User: The target is an HTH hxlR-type domain-containing protein from Bacteroidota: MKTTISCPLHYTMSLIGTKWKPLVLFHLLDGPLRSGVLQKKVPEISNKMFTQTVRELEKDGLVARKVYPVVPPKVEYKLTSRGLSLKDILKGLDQWGENDLKQ
The starting nanobody is: QVQLQESGGGLVQAGGSLRLSCTYSGQTELIDGLGWFRQAPGKERETVATIRTITESTQYADAVKGRFTISRDNAKDTVYLEMNSLKPEDTAVYYCASSTSFLYSFAADNWGQGTQVTVSS
Where does it sit?

Advisor: Numbering each chain sequentially, the site spans the target's helical residues F26, H27, L29, V37, K40, K41, K91, D94, E98, L101 and K102, plus D30, L33 and P43 in loops. All structures and outcomes here are computational estimates, not measurements.

User: The first trial is D32R+R52E+S57N. The nanobody's D32 forms a salt bridge with the target's K41, R52 bridges to target D94 and E98, and S57 hydrogen-bonds to E98. What happens?

Advisor: It ranks far lower than the start, with no reliable pose. Both charge reversals would put like charges together, a plausible cause, though the three edits can't be separated.

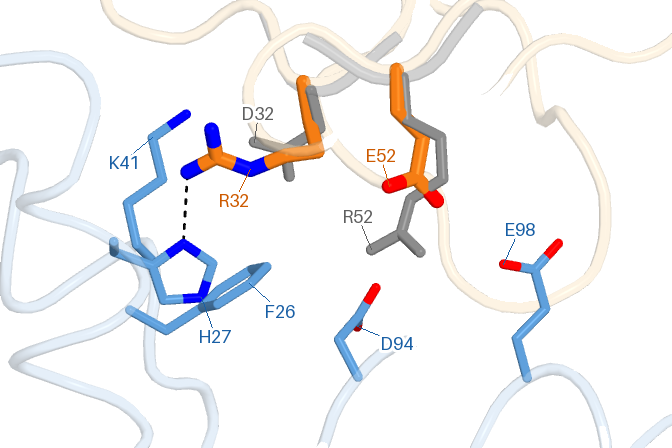
D32R and R52E near target K41, D94 and E98, with old side chains gray, new ones orange and target residues blue. Only one of the repeated predictions is pictured each time, with dashes for its possible hydrogen bonds; the text goes by what most predictions agree on, which may be fewer bonds.

User: What about L30W+I31T+R52P? In CDR1, L30 rests on target V37 and I31 grazes K41; in CDR2, R52 pairs with the two acids.

Advisor: Computed binding goes down sharply, and the placement is uncertain. Proline removes the charge and constrains the backbone, but the other edits may contribute.

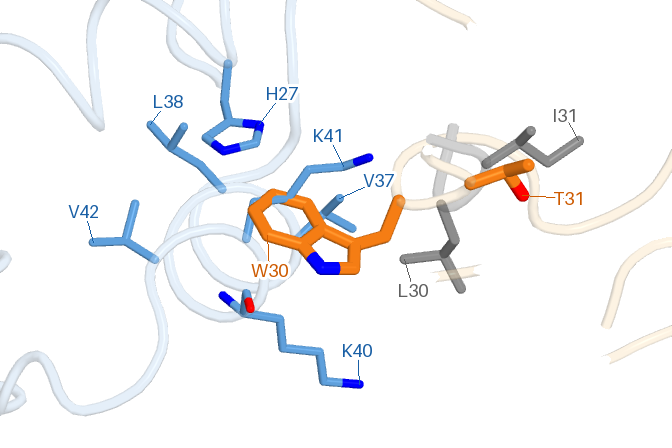
L30W and I31T overlaid on the baseline's pose, near target V37, K40 and K41.

User: And S57L alone, at the CDR2 serine that hydrogen-bonds to target E98?

Advisor: It is predicted to destabilize the complex greatly, leaving no dependable pose. Leucine is bulkier and lacks the hydroxyl, so this spot probably suits a small hydrogen-bond donor.

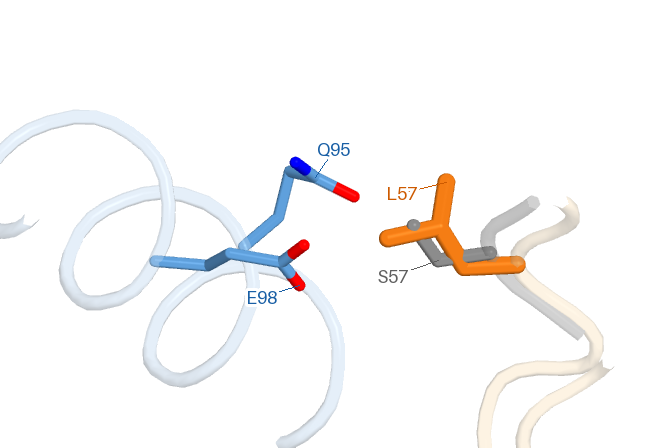
S57L beside target Q95 and E98.

User: D32L+R52Y+S57D changes the partners of target K41, D94 and E98. How does it fare?

Advisor: It scores far below the baseline, and the model can't place it with confidence. Neither leucine nor tyrosine can form a salt bridge, and aspartate could repel E98; any of these might matter.

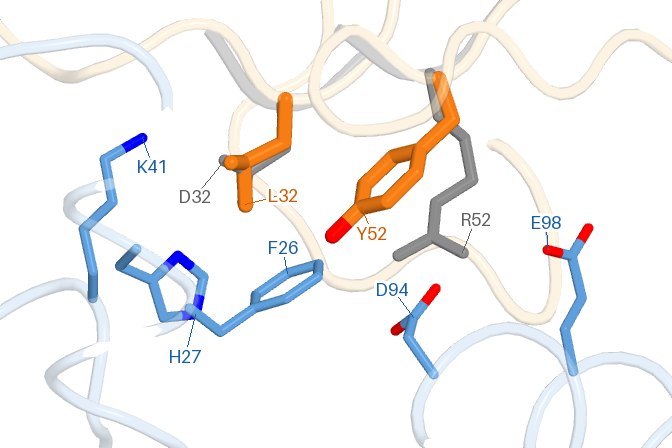
R52Y and D32L overlaid on the baseline's pose, near target K41, D94 and E98.

User: Next is I54T. This CDR2 isoleucine lies against target F26, H27 and L29, and its backbone hydrogen-bonds to K91.

Advisor: The edit is computed to be strongly unfavorable, with no trustworthy pose. Threonine keeps the branching but is smaller and polar, likely a poor match for this largely hydrophobic patch.

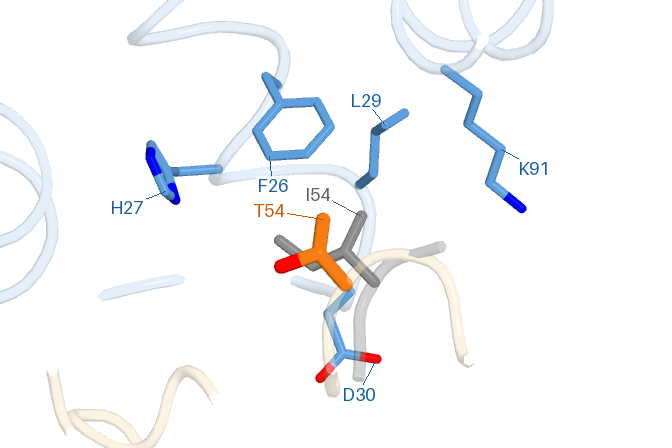
I54T among target F26, H27, L29, D30 and K91.

User: What does R52H do, on its own, opposite target D94 and E98?

Advisor: It ranks far lower, without a settled pose. Histidine is shorter and mostly neutral, so it probably can't engage both acids as arginine does.

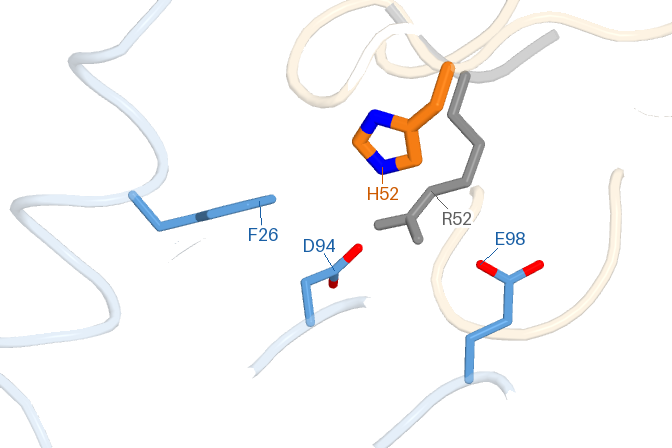
R52H near target F26, D94 and E98.

User: And D32N, at the CDR1 aspartate that pairs with target K41?

Advisor: Computed binding goes up, making this the new baseline. N32 hydrogen-bonds to K41, as does the backbone of the nanobody's I31, while in CDR3, F102 now meets target P43 and Y104 meets E98. A neutral amide may let the loops settle more closely while still accepting a bond from the lysine.

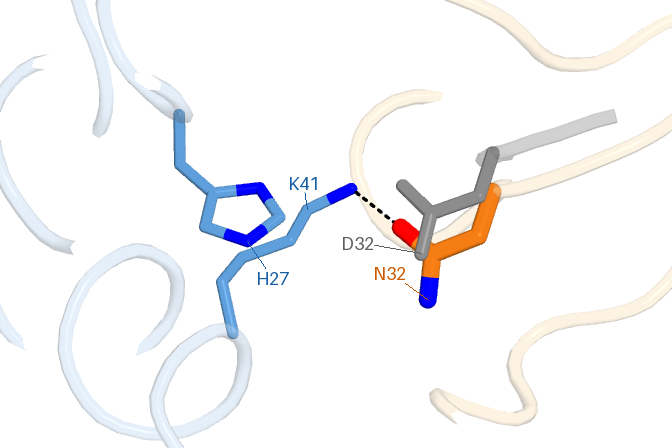
D32N beside target H27 and K41.

User: From there, what about N32W+I54M+F102N? N32 bonds to target K41, I54 covers the F26 patch and bonds through its backbone to D30 and K91, and F102 touches P43.

Advisor: The trio is predicted to destabilize the complex severely, and no convincing pose emerges. Tryptophan's bulk, methionine's different shape and asparagine's polarity are all possible causes.

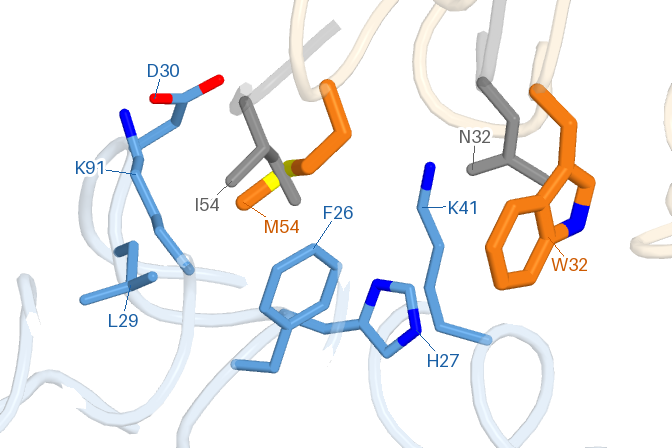
I54M and N32W near target F26, H27, L29 and K41.

User: How about L30W alone, where the leucine leans on target V37?

Advisor: It scores below the baseline. W30 reaches both V37 and K40, and the nanobody's F102 picks up target H27 and K41, but I31's backbone bond to K41 disappears. The large ring may shift CDR1, so added contact need not help.

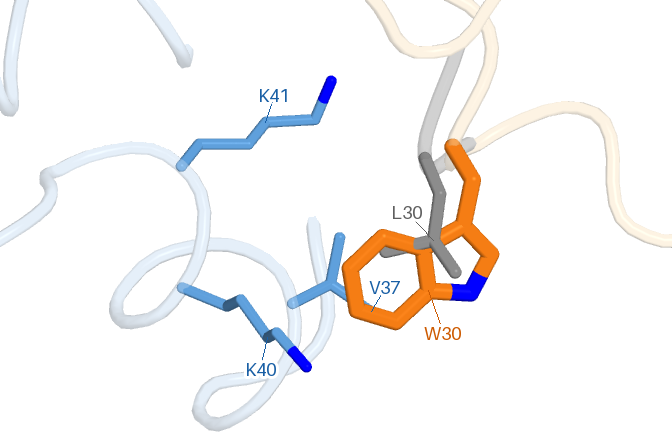
L30W beside target V37, K40 and K41.

User: T55Y changes a CDR2 threonine nestled against target F26 and D94. What is the prediction?

Advisor: Computed binding goes down steeply, with no secure placement. There is probably too little room for an aromatic ring.

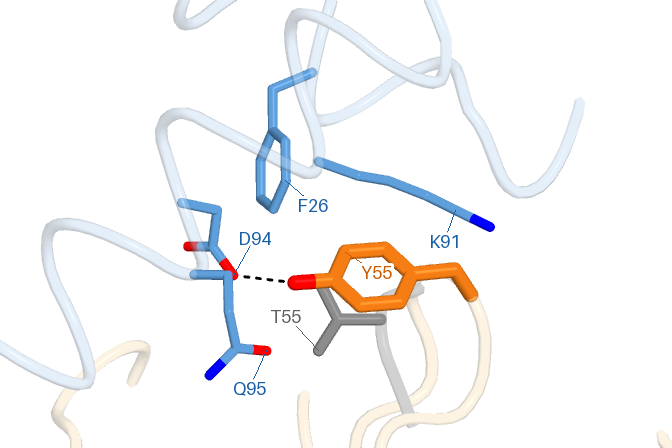
T55Y near target F26, K91, D94 and Q95.

User: And R52V, at the arginine bridging target D94 and E98?

Advisor: It is computed to be highly unfavorable, and its pose is unresolved. Like the histidine result, this suggests the acids need a long, positively charged partner.

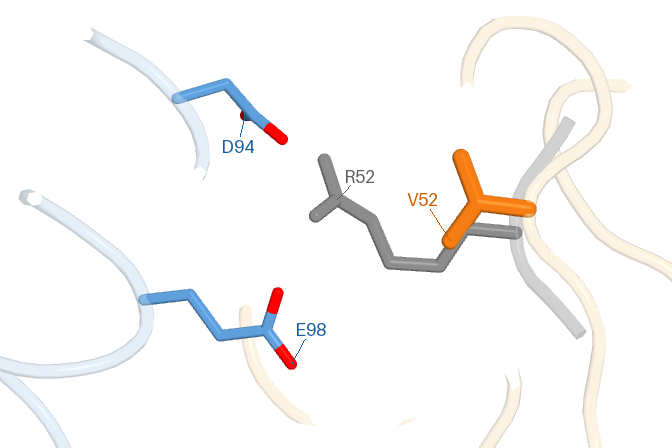
R52V opposite target D94 and E98.

User: Now L30G+F102T+A107P. L30 touches target V37, F102 touches P43, and A107 in CDR3 has no lasting contact.

Advisor: It ranks about level with the baseline, which stays. G30 only brushes V37 and K41, T102 sits against K41 and P43, and P107 remains out of contact. The edits may each be harmless, or gains and losses may cancel.

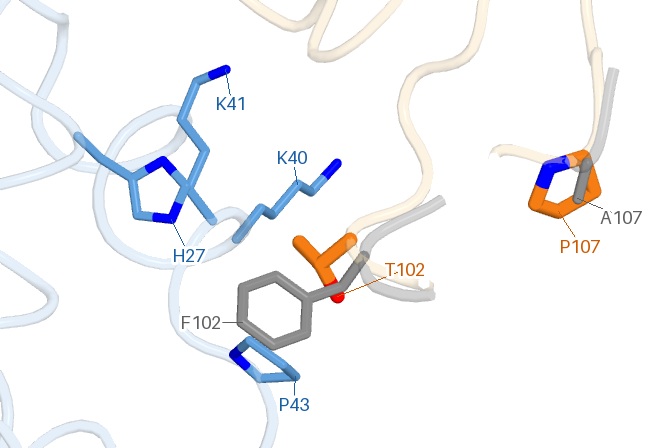
F102T and A107P, with target H27, K40, K41 and P43.

User: What does F102V alone do, replacing the ring on target P43?

Advisor: It scores above the baseline and is carried forward with D32N. V102 contacts both K41 and P43, although I31's backbone bond to K41 is lost. A compact nonpolar side chain seems to fit between the lysine's hydrocarbon stem and the proline. That same bond vanishes with L30W, so its loss alone doesn't decide the outcome.

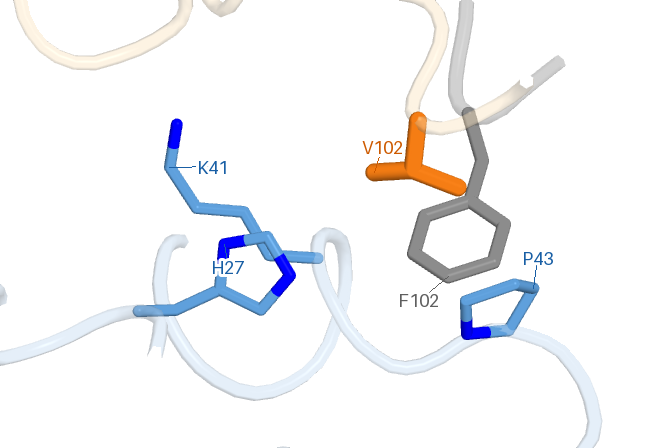
F102V beside target H27, K41 and P43.

User: And L30G+T55V+S57D? The old residues meet target V37, F26 with D94, and E98, respectively.

Advisor: This ranks far lower and has no credible pose. L30G appears in an earlier neutral combination, so suspicion leans toward losing T55's hydroxyl or putting an acid beside E98, though neither is isolated.

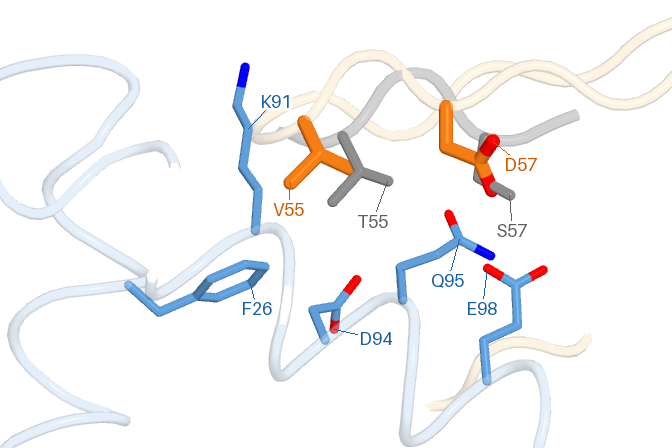
T55V and S57D near target F26, D94 and E98.

User: What about G33A+V102P+S105R? V102 lies on target K41 and P43, while G33 in CDR1 and S105 in CDR3 make no consistent contact.

Advisor: The set is predicted to stabilize the complex and becomes the baseline. P102 keeps both contacts, and A33 and R105 still have no regular partner. The nanobody's Y104 gains a hydrogen bond to target E98 as its Q59 loses one. Alanine and proline might stiffen the loops, but the contacts don't single out a cause.

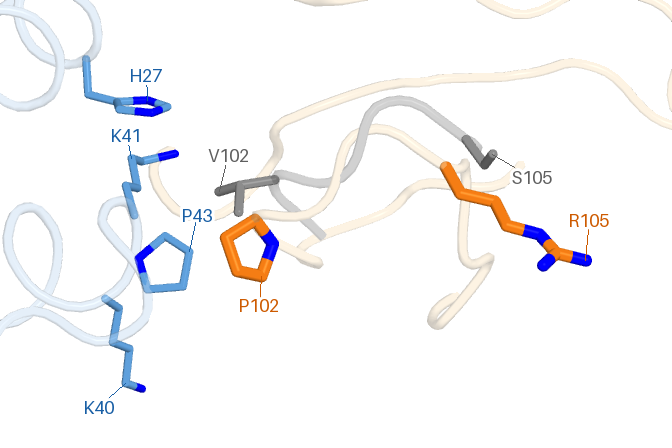
V102P and S105R, with target H27, K40, K41 and P43.

User: And E29D? This CDR1 glutamate rests on target V37, with a backbone hydrogen bond to K41.

Advisor: Computed binding is essentially unchanged, so E29 stays. D29 touches L33 instead of V37 and keeps the backbone bond, while I31's bond to K41 returns. A main-chain interaction plausibly tolerates the shorter side chain.

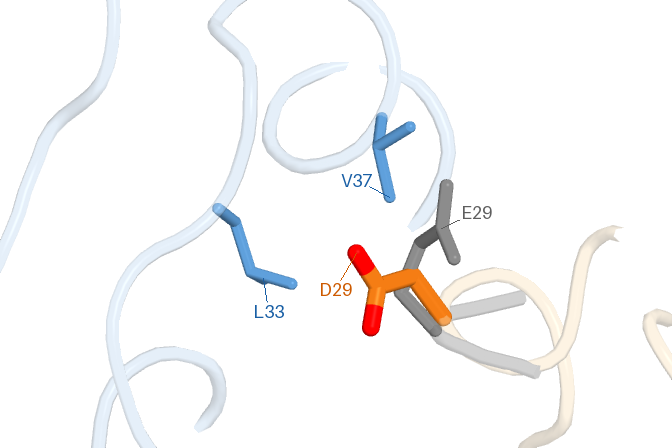
E29D beside target L33 and V37.

User: Which design comes out best overall?

Advisor: The one carrying D32N+G33A+V102P+S105R relative to the preceding substitutions: position 102 passes from phenylalanine through valine to proline, so its net edits are D32N+G33A+F102P+S105R. It ranks far higher than the start, with a confidently predicted interface: QVQLQESGGGLVQAGGSLRLSCTYSGQTELINALGWFRQAPGKERETVATIRTITESTQYADAVKGRFTISRDNAKDTVYLEMNSLKPEDTAVYYCASSTSPLYRFAADNWGQGTQVTVSS

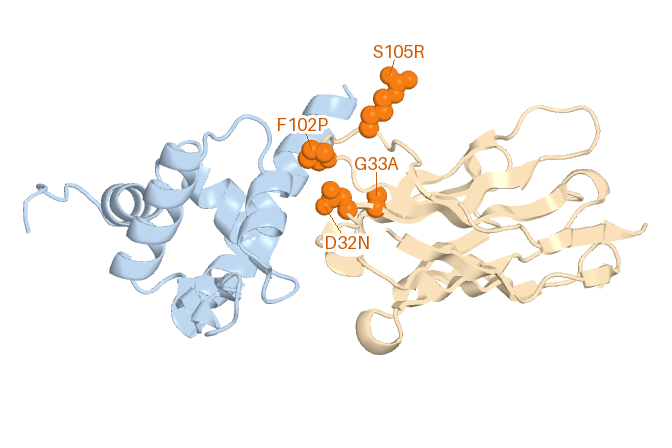
The whole final complex, with the target pale blue, the nanobody pale orange and side chains that differ from the start as orange spheres.

User: So what does this target want from a binder?

Advisor: The predictions favor keeping CDR2 intact: long, positive R52 for target D94 and E98, hydrophobic I54 on F26, H27 and L29, compact T55 against F26 and D94, and small, polar S57 for E98. Single edits at each of these carry a large computed penalty. Framework R72 pairs with target D30 and Y104 meets E98 and L101, though neither nanobody position is varied.

The modelled gains lie in CDR1 and CDR3. Around target K41 and P43, the predictions favor neutral, hydrogen-bonding asparagine at nanobody position 32 and a compact nonpolar residue at 102: valine, or proline alongside A33 and R105. Position 29 accepts either acid. They disfavor removing the charge at 52, a smaller polar residue at 54, and added bulk at 30, 55 or 57.